An arginine on a helix of the target, flanked by a tyrosine and an isoleucine, sits where the heavy and light chains of the starting antibody Fv meet. The target is a DUF1040 family protein from Herbaspirillum sp. SJZ107, possibly just one domain of it.

Target sequence: MPTMRDPARIDEVLKLLREVWTLEPDLRLGQLIYNAARISEPGLSDVFSIEDSSLYKGLARYLEQIQVDRSLKPTNE

Starting Fv: VH: EVQLVESGGGLVQPGGSLRLSCAASGFTLSSYAMHWVRQAPGKGLEWVGALFTDGNTYYNSNLKSRFTISRDTSKNTVYLQMNSLRAEDTAVYYCARELIKGGAFLLDYWGQGTLVTVSS VL: DIQMTQSPSSLSASVGDRVTITCRASESIFKFLSWYQQKPGKAPKLLIYNAKSLQSGVPSRFSGSGSGTDFTLTISSLQPEDFATYYCKQDKTNPWTFGQGTKVEIK

Backbone model:
């Protein structure tokens, strides 16, 4: 297989994961990962098959919603 | 102040089509998934479908692709296009905003609903 | 689809009563259950999410419990404004489904 996953993604994913988890510290890591996975893929039956890009998208969406819920983002368009 | 206002309901014949609108104010519609939920007279709530922020849509499988959810972000409005309407589609149609909290998908703000009556 | 079954379908109670409503899922939904209150002619209002977390602005007399398939909504001391229909909803698996509702009426 000539194509491999980019190792630079590791730091990007971990940084975002830490940021979300820091804001939701009462979650277990497994819960955080599961919640992020289901945010990006609402029909997901298992986490084993999720791609890192999809999990990253879920984490980013989770962060955005935490910020909105805590009134950290503008409400106007 | 968050508000959702549905419109476009009314009387329609079986087999007809109707487009409902949900005008949002007090928040940026593109930042939230938006849902449609219906309630037949004297009956319970039934989830119709959702439009997620990335543009993906999900529908109640029982509606068999007769309904389509879309949005116009320039008007801060989400739509429900209903085709091939049947008597059992008679209901009050609510739009609702999704909030993701604690990993759950919550419907934190609802409109007051618009009545669709499918009758000869 | 995950079927959500509420019990009872209706009940009569007096102000000050403790009220318990149950919701059963046809398969495990972990903790992904929310409770909604609906008064006649009005849209539903979110009360509880993740089975037991109280939504902002909801009085503390409301509480939720359960996980897996069996869930309970409790009103510790019923107030006049609590006469309504209550719905559970699962958000684990599409399509999201509601229970059939429990009507709480004044005795």
């Amino acid at each position: 297989m000539p194509t491999m996953r980019d190792p630079a993604r590791i730091d990007e994913v971990l940084k975002l994961l830490r940021e979300v988890w820091t804001l939701e510290p009462d979650l277990r890591l497994g819960q955080l990962i599961y919640n992020a996975a289901r945010i990006s893929e609402p029909g997901l039956s298992d986490v084993f098959s999720i791609e890192d890009s999809s999990l990253y998208k879920g984490l980013a969406r989770y962060l955005e919603q935490i910020q909105v819920d805590r009134s950290l983002k503008p409400t106007n368009e | 102040e968050v508000q959702l206002v549905e419109s476009g309901g009314g009387l329609v014949q079986p087999g007809g089509s109707l487009r409902l609108s949900c005008a949002a104010s007090g928040f940026t519609l593109s930042s939230y998934a938006m849902h449609w939920v219906r309630q037949a007279p004297g009956k319970g709530l039934e989830w119709v479908g959702a439009l997620f922020t990335d543009g993906n849509t999900y529908y109640n499988s029982n509606l068999k692709s007769r309904f389509t959810i879309s949005r116009d972000t320039s008007k801060n409005t989400v739509y429900l296009q209903m085709n091939s309407l049947r008597a059992e589609d008679t209901a009050v149609y609510y739009c609702a905003r999704e909030l993701i909290k604690g990993g759950a998908f919550l419907l934190d703000y609802w409109g007051q609903g618009t009545l669709v009556t499918v009758s000869s | 689809d995950i079927q959500m079954t509420q019990s009872p379908s209706s009940l009569s109670a007096s102000v000050g009563d403790r009220v318990t409503i149950t919701c059963r899922a046809s398969e495990s939904i972990f903790k992904f259950l929310s409770w909604y209150q609906q008064k006649p002619g009005k849209a539903p209002k979110l009360l509880i999410y993740n089975a037991k977390s109280l939504q902002s602005g909801v009085p503390s007399r409301f509480s939720g419990s359960g996980s897996g398939t069996d869930f309970t909504l409790t009103i510790s001391s019923l107030q006049p404004e609590d006469f309504a229909t209550y719905y559970c909803k699962q958000d684990k698996t599409n399509p999201w489904t509601f229970g059939q509702g429990t009507k709480v009426e004044i005795k």

All structures and binding changes here are computed, not measured in a lab. Numbering runs sequentially along each chain and follows no antibody scheme.

That arginine, target R38, contacts heavy-chain G103 and F105 and light-chain F32 and D91. Elsewhere, heavy-chain I100 rests against target I39 and Q65, while heavy-chain D54 and K101 form salt bridges with target K57 and D69, respectively. Each candidate is built on the current lead and compared with it, beginning with this Fv.

Try heavy-chain F27Y, K101N and G102Y together, and predicted binding drops sharply. In the current lead, F27 has no lasting target contact, G102 grazes target N35 and Y62, and K101 pairs with target D69. Losing that positive charge in CDR-H3 is a plausible cause, but the candidate has no reliable pose to inspect.

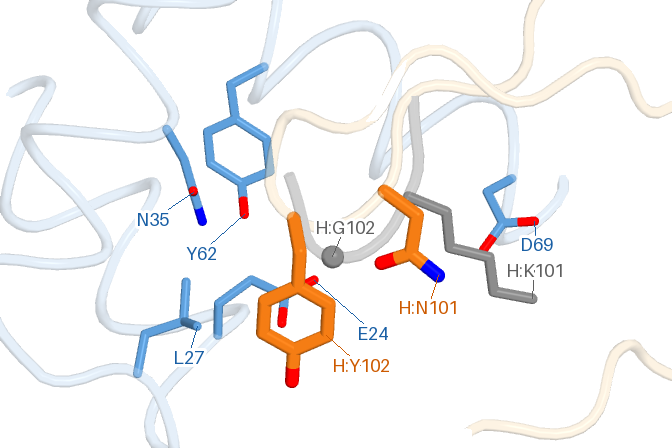
Heavy-chain G102Y and K101N are laid onto the earlier pose near target E24, N35, Y62 and D69, with old side chains gray, new ones orange and target residues blue. These views use one predicted model apiece and draw its polar contacts as dashes; the description keeps to bonds found in a majority of the models.

When you put heavy-chain F52Q into CDR-H2, predicted affinity rises. The phenylalanine lies against target P42, whereas the glutamine only brushes it. A polar side chain may suit this spot better, though the contacts do not explain the gain. This becomes the current lead.

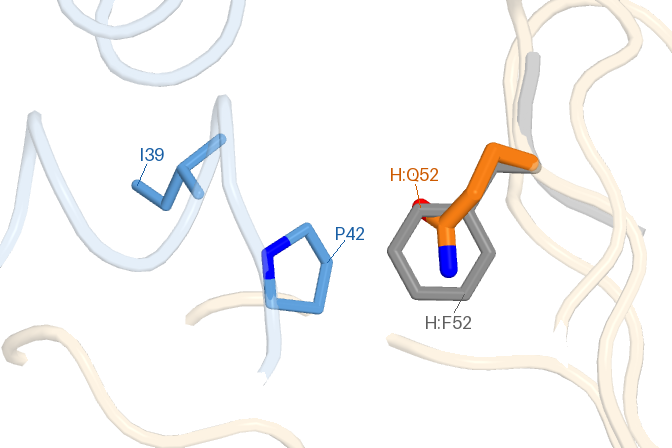
Heavy-chain F52Q is shown with target I39 and P42.

The model says heavy-chain S31H and G102Y with light-chain N94Q strengthen the interface. H31 loses the serine's backbone hydrogen bond, made to target Q65 in the current lead, while Y102 settles against target E24. In CDR-L3, where N94 makes no consistent contact, Q94 meets target P42 and bonds to it backbone to backbone. Neighboring light-chain T93 gains a hydrogen bond to P42 too. Securing this target loop may help, although no mutation is tested alone. All three carry forward.

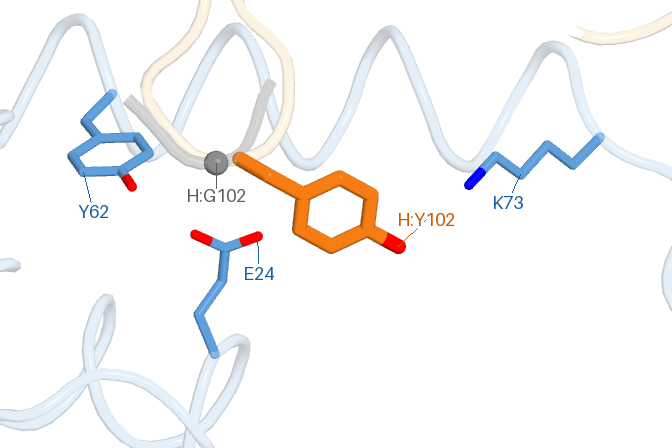
Heavy-chain G102Y is shown with target E24, Y62 and K73.

Applied to the current lead, heavy-chain D54S and E98M with light-chain T93V disfavor predicted binding. S54 gives up the salt bridge to target K57, and M98 loses a faint contact with target Q65. V93 touches target G43 but lacks the hydroxyl that bonds threonine to the backbone of P42 and G43. Lost polar contacts probably account for the decline.

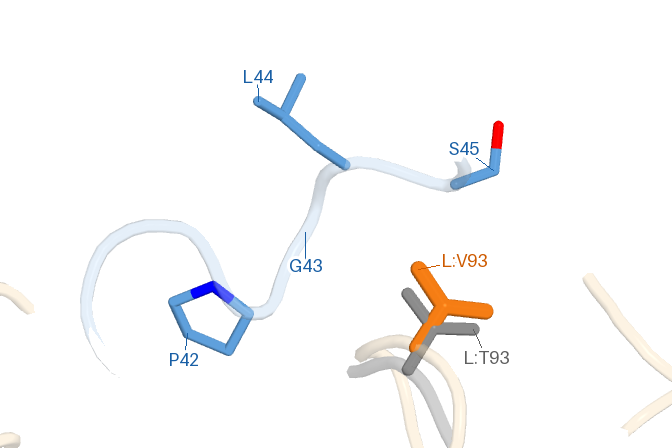
Light-chain T93V is shown beside target P42, G43, L44 and S45.

Computed binding for light-chain T93M is essentially unaltered. Methionine exchanges those same hydrogen bonds for packing against target G43 and S45. The hydroxyl therefore looks replaceable, which shifts some suspicion onto the previous candidate's heavy-chain mutations. The current lead stays.

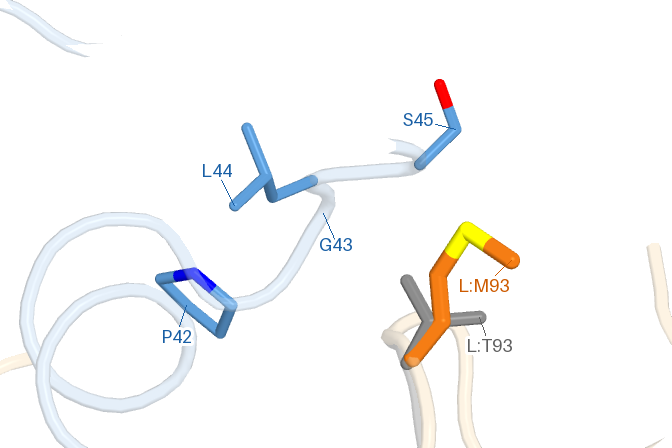
Light-chain T93M is shown along the target loop from P42 to S45.

Try heavy-chain D54Y and L99K with light-chain F32L, and modelled binding drops. Y54 lies against target K57 and R61 and bonds to the K57 backbone, but forfeits the salt bridge. K99 gains a salt bridge to target D69, while L32 keeps target R38 and loses Y34. The new contacts apparently do not repay the lost charge pair and aromatic packing.

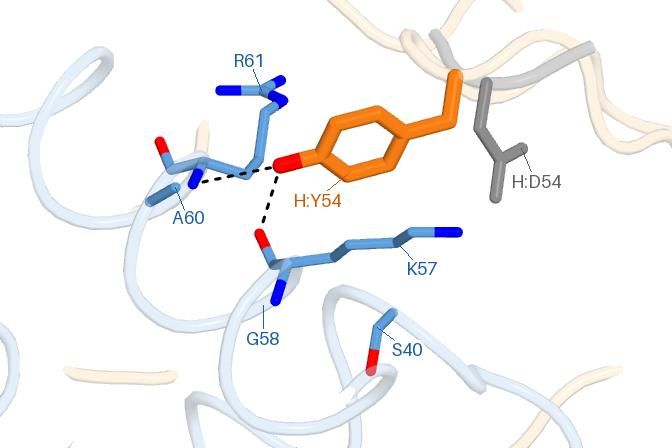
Heavy-chain D54Y is shown with target K57, G58, A60 and R61.

When you put in heavy-chain Y102G and G103Y with light-chain F32M and T93S, predicted affinity roughly holds. The pose shifts: G102 bonds through its backbone to target N35, and Y103 reaches target Q31 while keeping its backbone bond to R38. M32 retains target Y34 but not R38, S93 trades hydrogen bonds for contact with target G43, and light-chain F30 leaves Y34. Gains and losses seem to cancel, and nothing is carried forward.

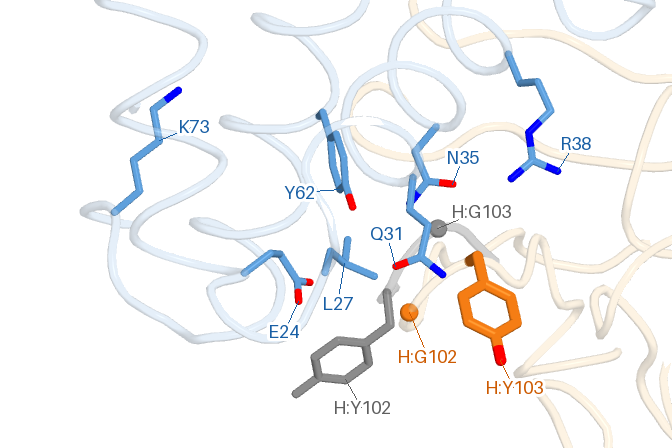
Heavy-chain G103Y and Y102G are shown with target E24, Q31, N35, R38 and Y62.

The model says heavy-chain Y32D and Y102L with light-chain F30Y and F32D greatly weaken the interface. In a shifted pose, heavy-chain D32 swaps packing on target V68 for a salt bridge to R61. Light-chain D32 pairs with target R38 and hydrogen-bonds to Y34, which Y30 still touches, while L102 merely grazes target E24. Charged groups are costly to strip of water, so the new salt bridges may be poor substitutes for aromatic surface.

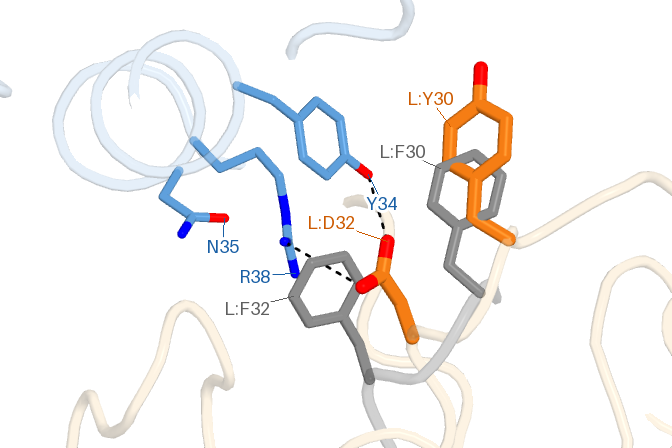
Light-chain F32D and F30Y are shown with target Y34, N35 and R38.

Applied to the current lead, heavy-chain Y32Q, K101Y and F105W strongly disfavor predicted binding. No dependable pose emerges, so we know only what is at risk: Y32 against target V68, K101 paired with target D69, and F105 against target R38 and I39. Any of these changes could be responsible.

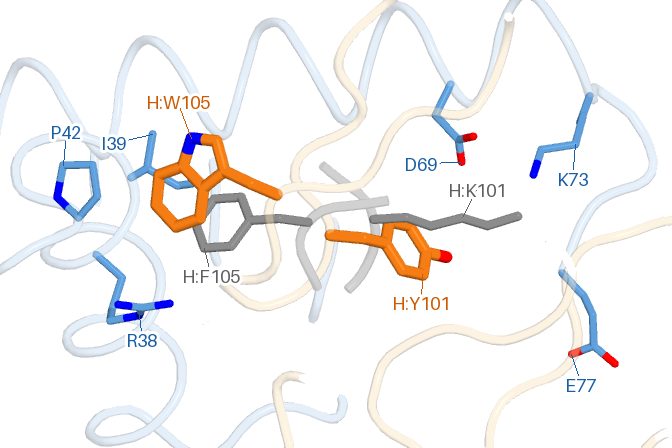
Heavy-chain F105W and K101Y are shown with target R38, I39, P42 and D69.

Computed binding is far weaker once the set of mutations is heavy-chain E98Y and K101R with light-chain F32R and Q94R.

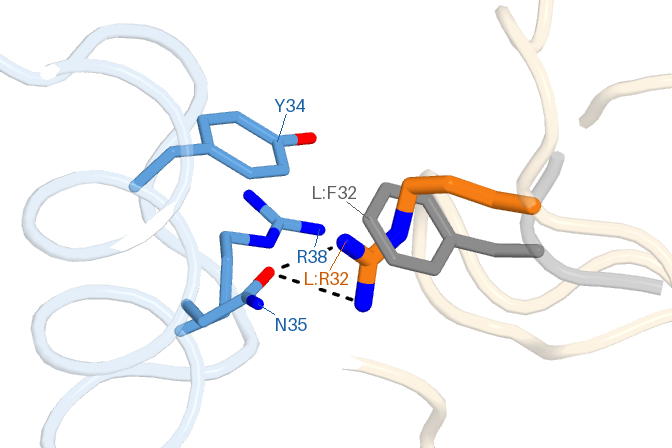
Light-chain F32R is shown with target Y34, N35 and R38.

Try light-chain F30Y in CDR-L1, and binding holds about steady in the model. Either ring rests on target Y34, so the added hydroxyl seems to offer little. Heavy-chain D54 picks up a salt bridge to target R61 without evident benefit. The current lead keeps F30.

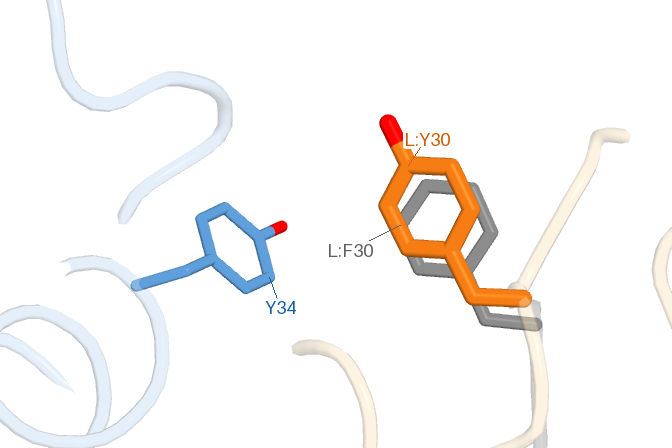
Light-chain F30Y is shown beside target Y34.

When you put heavy-chain I100R into CDR-H3, predicted affinity falls steeply. Isoleucine fits against target I39 and Q65, with its backbone hydrogen-bonded to Q65, whereas the arginine candidate finds no convincing pose. This mutation stands alone, so the loss belongs to it. A long, charged side chain probably cannot occupy this partly hydrophobic spot.

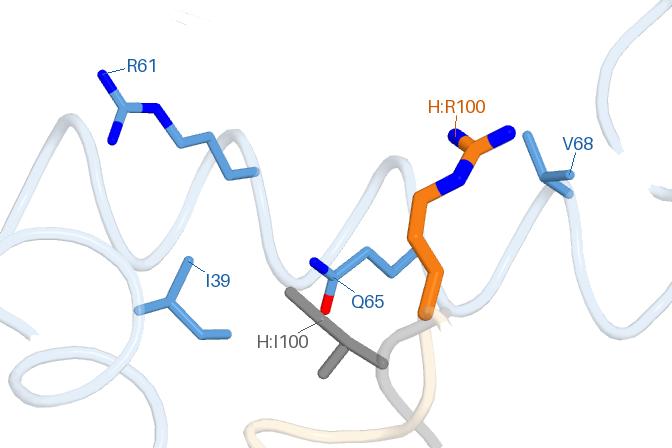
Heavy-chain I100R is shown with target I39, R61, Q65 and V68.

The model says heavy-chain H31S, Y58N and F105W with light-chain Q94Y weaken the interface severely. S31 makes only faint contacts, and N58 largely releases target P42, which Y94 still touches. W105 keeps target R38 and I39 and adds P42, but heavy-chain I100 loses its packing on target Q65. The larger ring may crowd CDR-H3, though its effect is not isolated.

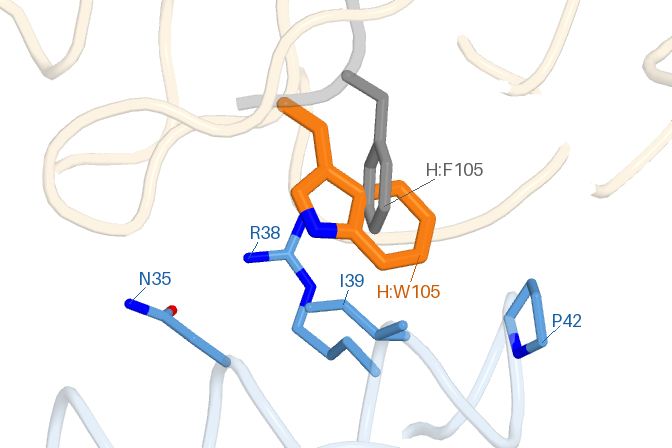
Heavy-chain F105W is shown with target N35, R38, I39 and P42.

Applied to the current lead, heavy-chain Y58M, L99F and Y102N with light-chain T93K favor predicted binding. Where L99 only skims target Q65 and D69, F99 spreads across Q65, V68 and D69. M58 and N102 surrender packing on target P42 and E24, respectively, and K93 leans on target G43 without threonine's hydrogen bonds. The broad ring against the helix is the likeliest contributor, but that is an inference. All four mutations enter the current lead.

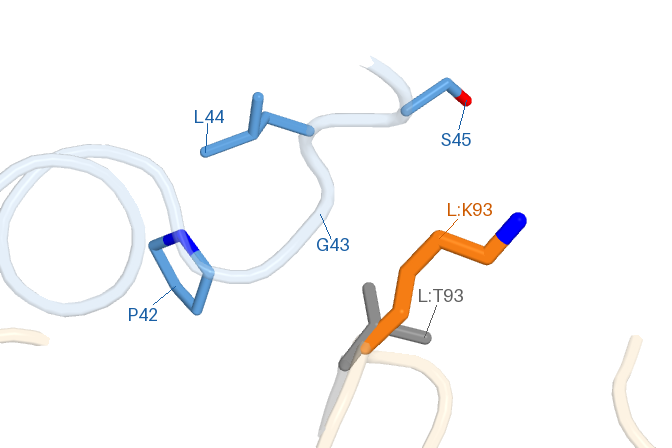
Light-chain T93K is shown with target P42, G43, L44 and S45.

For heavy-chain D54E and F99Y with light-chain D91R, computed binding is much weaker. The original residues engage target K57, the Q65 to D69 patch and R38, respectively, and their replacements cannot be placed reliably. An arginine facing R38 suggests repulsion, although the subtler heavy-chain mutations may also hurt.

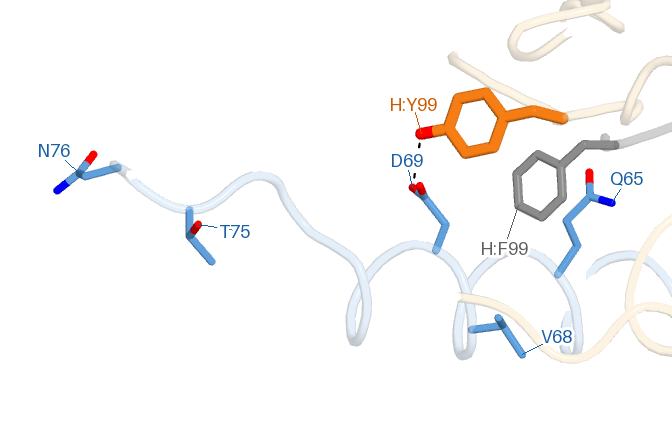
Heavy-chain F99Y is shown with target Q65, V68, D69 and T75.

Try heavy-chain D54N, I100R, K101N and Y109I, and predicted binding drops a long way. The Fv adopts a different pose, lacking the salt bridges to target K57 and D69, and R100 only brushes target Y34. Position 109 has no stable contact before or after. I100R is already damaging alone, and removing the charges may compound it.

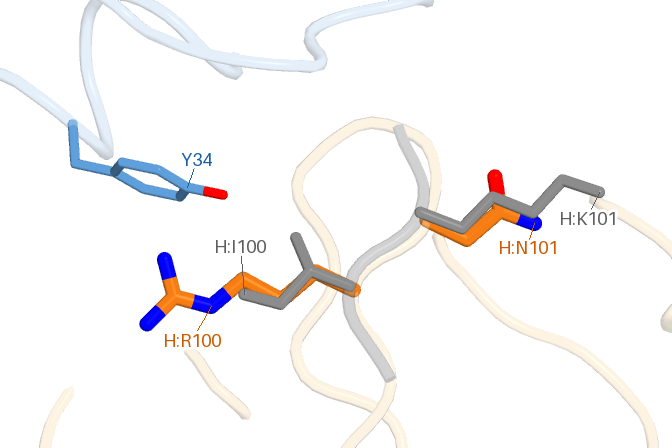
Heavy-chain I100R and K101N are shown with target Y34, with the old binder laid onto the new pose.

The best design overall carries heavy-chain S31H, F52Q, Y58M, L99F and G102N with light-chain T93K and N94Q. It is predicted to bind far better than the starting Fv, and its interface is modelled with confidence.

Final Fv: VH: EVQLVESGGGLVQPGGSLRLSCAASGFTLSHYAMHWVRQAPGKGLEWVGALQTDGNTMYNSNLKSRFTISRDTSKNTVYLQMNSLRAEDTAVYYCAREFIKNGAFLLDYWGQGTLVTVSS VL: DIQMTQSPSSLSASVGDRVTITCRASESIFKFLSWYQQKPGKAPKLLIYNAKSLQSGVPSRFSGSGSGTDFTLTISSLQPEDFATYYCKQDKKQPWTFGQGTKVEIK

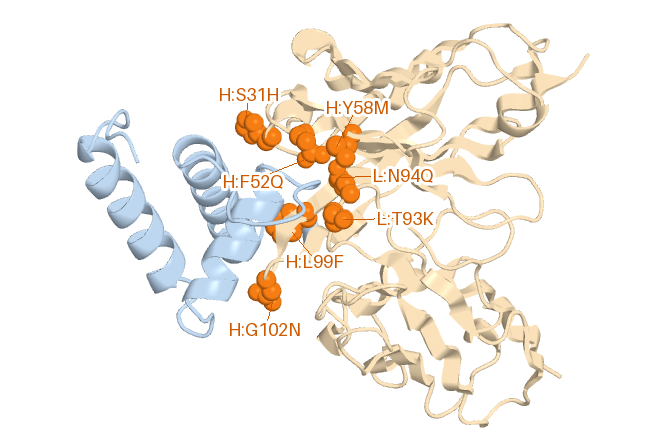
The whole final complex shows the target in pale blue, the binder in pale orange and side chains that differ from the start as orange spheres.

Against this target, the predictions favor a CDR-H3 that lays hydrophobic side chains on the helices: heavy-chain F99 over target Q65, V68 and D69, I100 against target I39 and Q65, and F105 against target R38 and I39. They also favor complementary charges, with heavy-chain D54 facing target K57 and heavy-chain K101 facing target D69. Every candidate replacing either fares worse, though always alongside other mutations.

Around target Y34 and R38, the favored arrangement has aromatic rings at light-chain 30 and 32, plus backbone hydrogen bonds to R38 from heavy-chain G103 and light-chain D91 and K92. At the target's P42 loop, it has glutamine at heavy-chain 52 and light-chain 94, while light-chain 93 accepts varied side chains.

The clearest thing to avoid is arginine at heavy-chain 100. With less certainty, the predictions also argue against tryptophan at heavy-chain 105, new positive charge facing target R38, and giving up aromatic packing for extra salt bridges.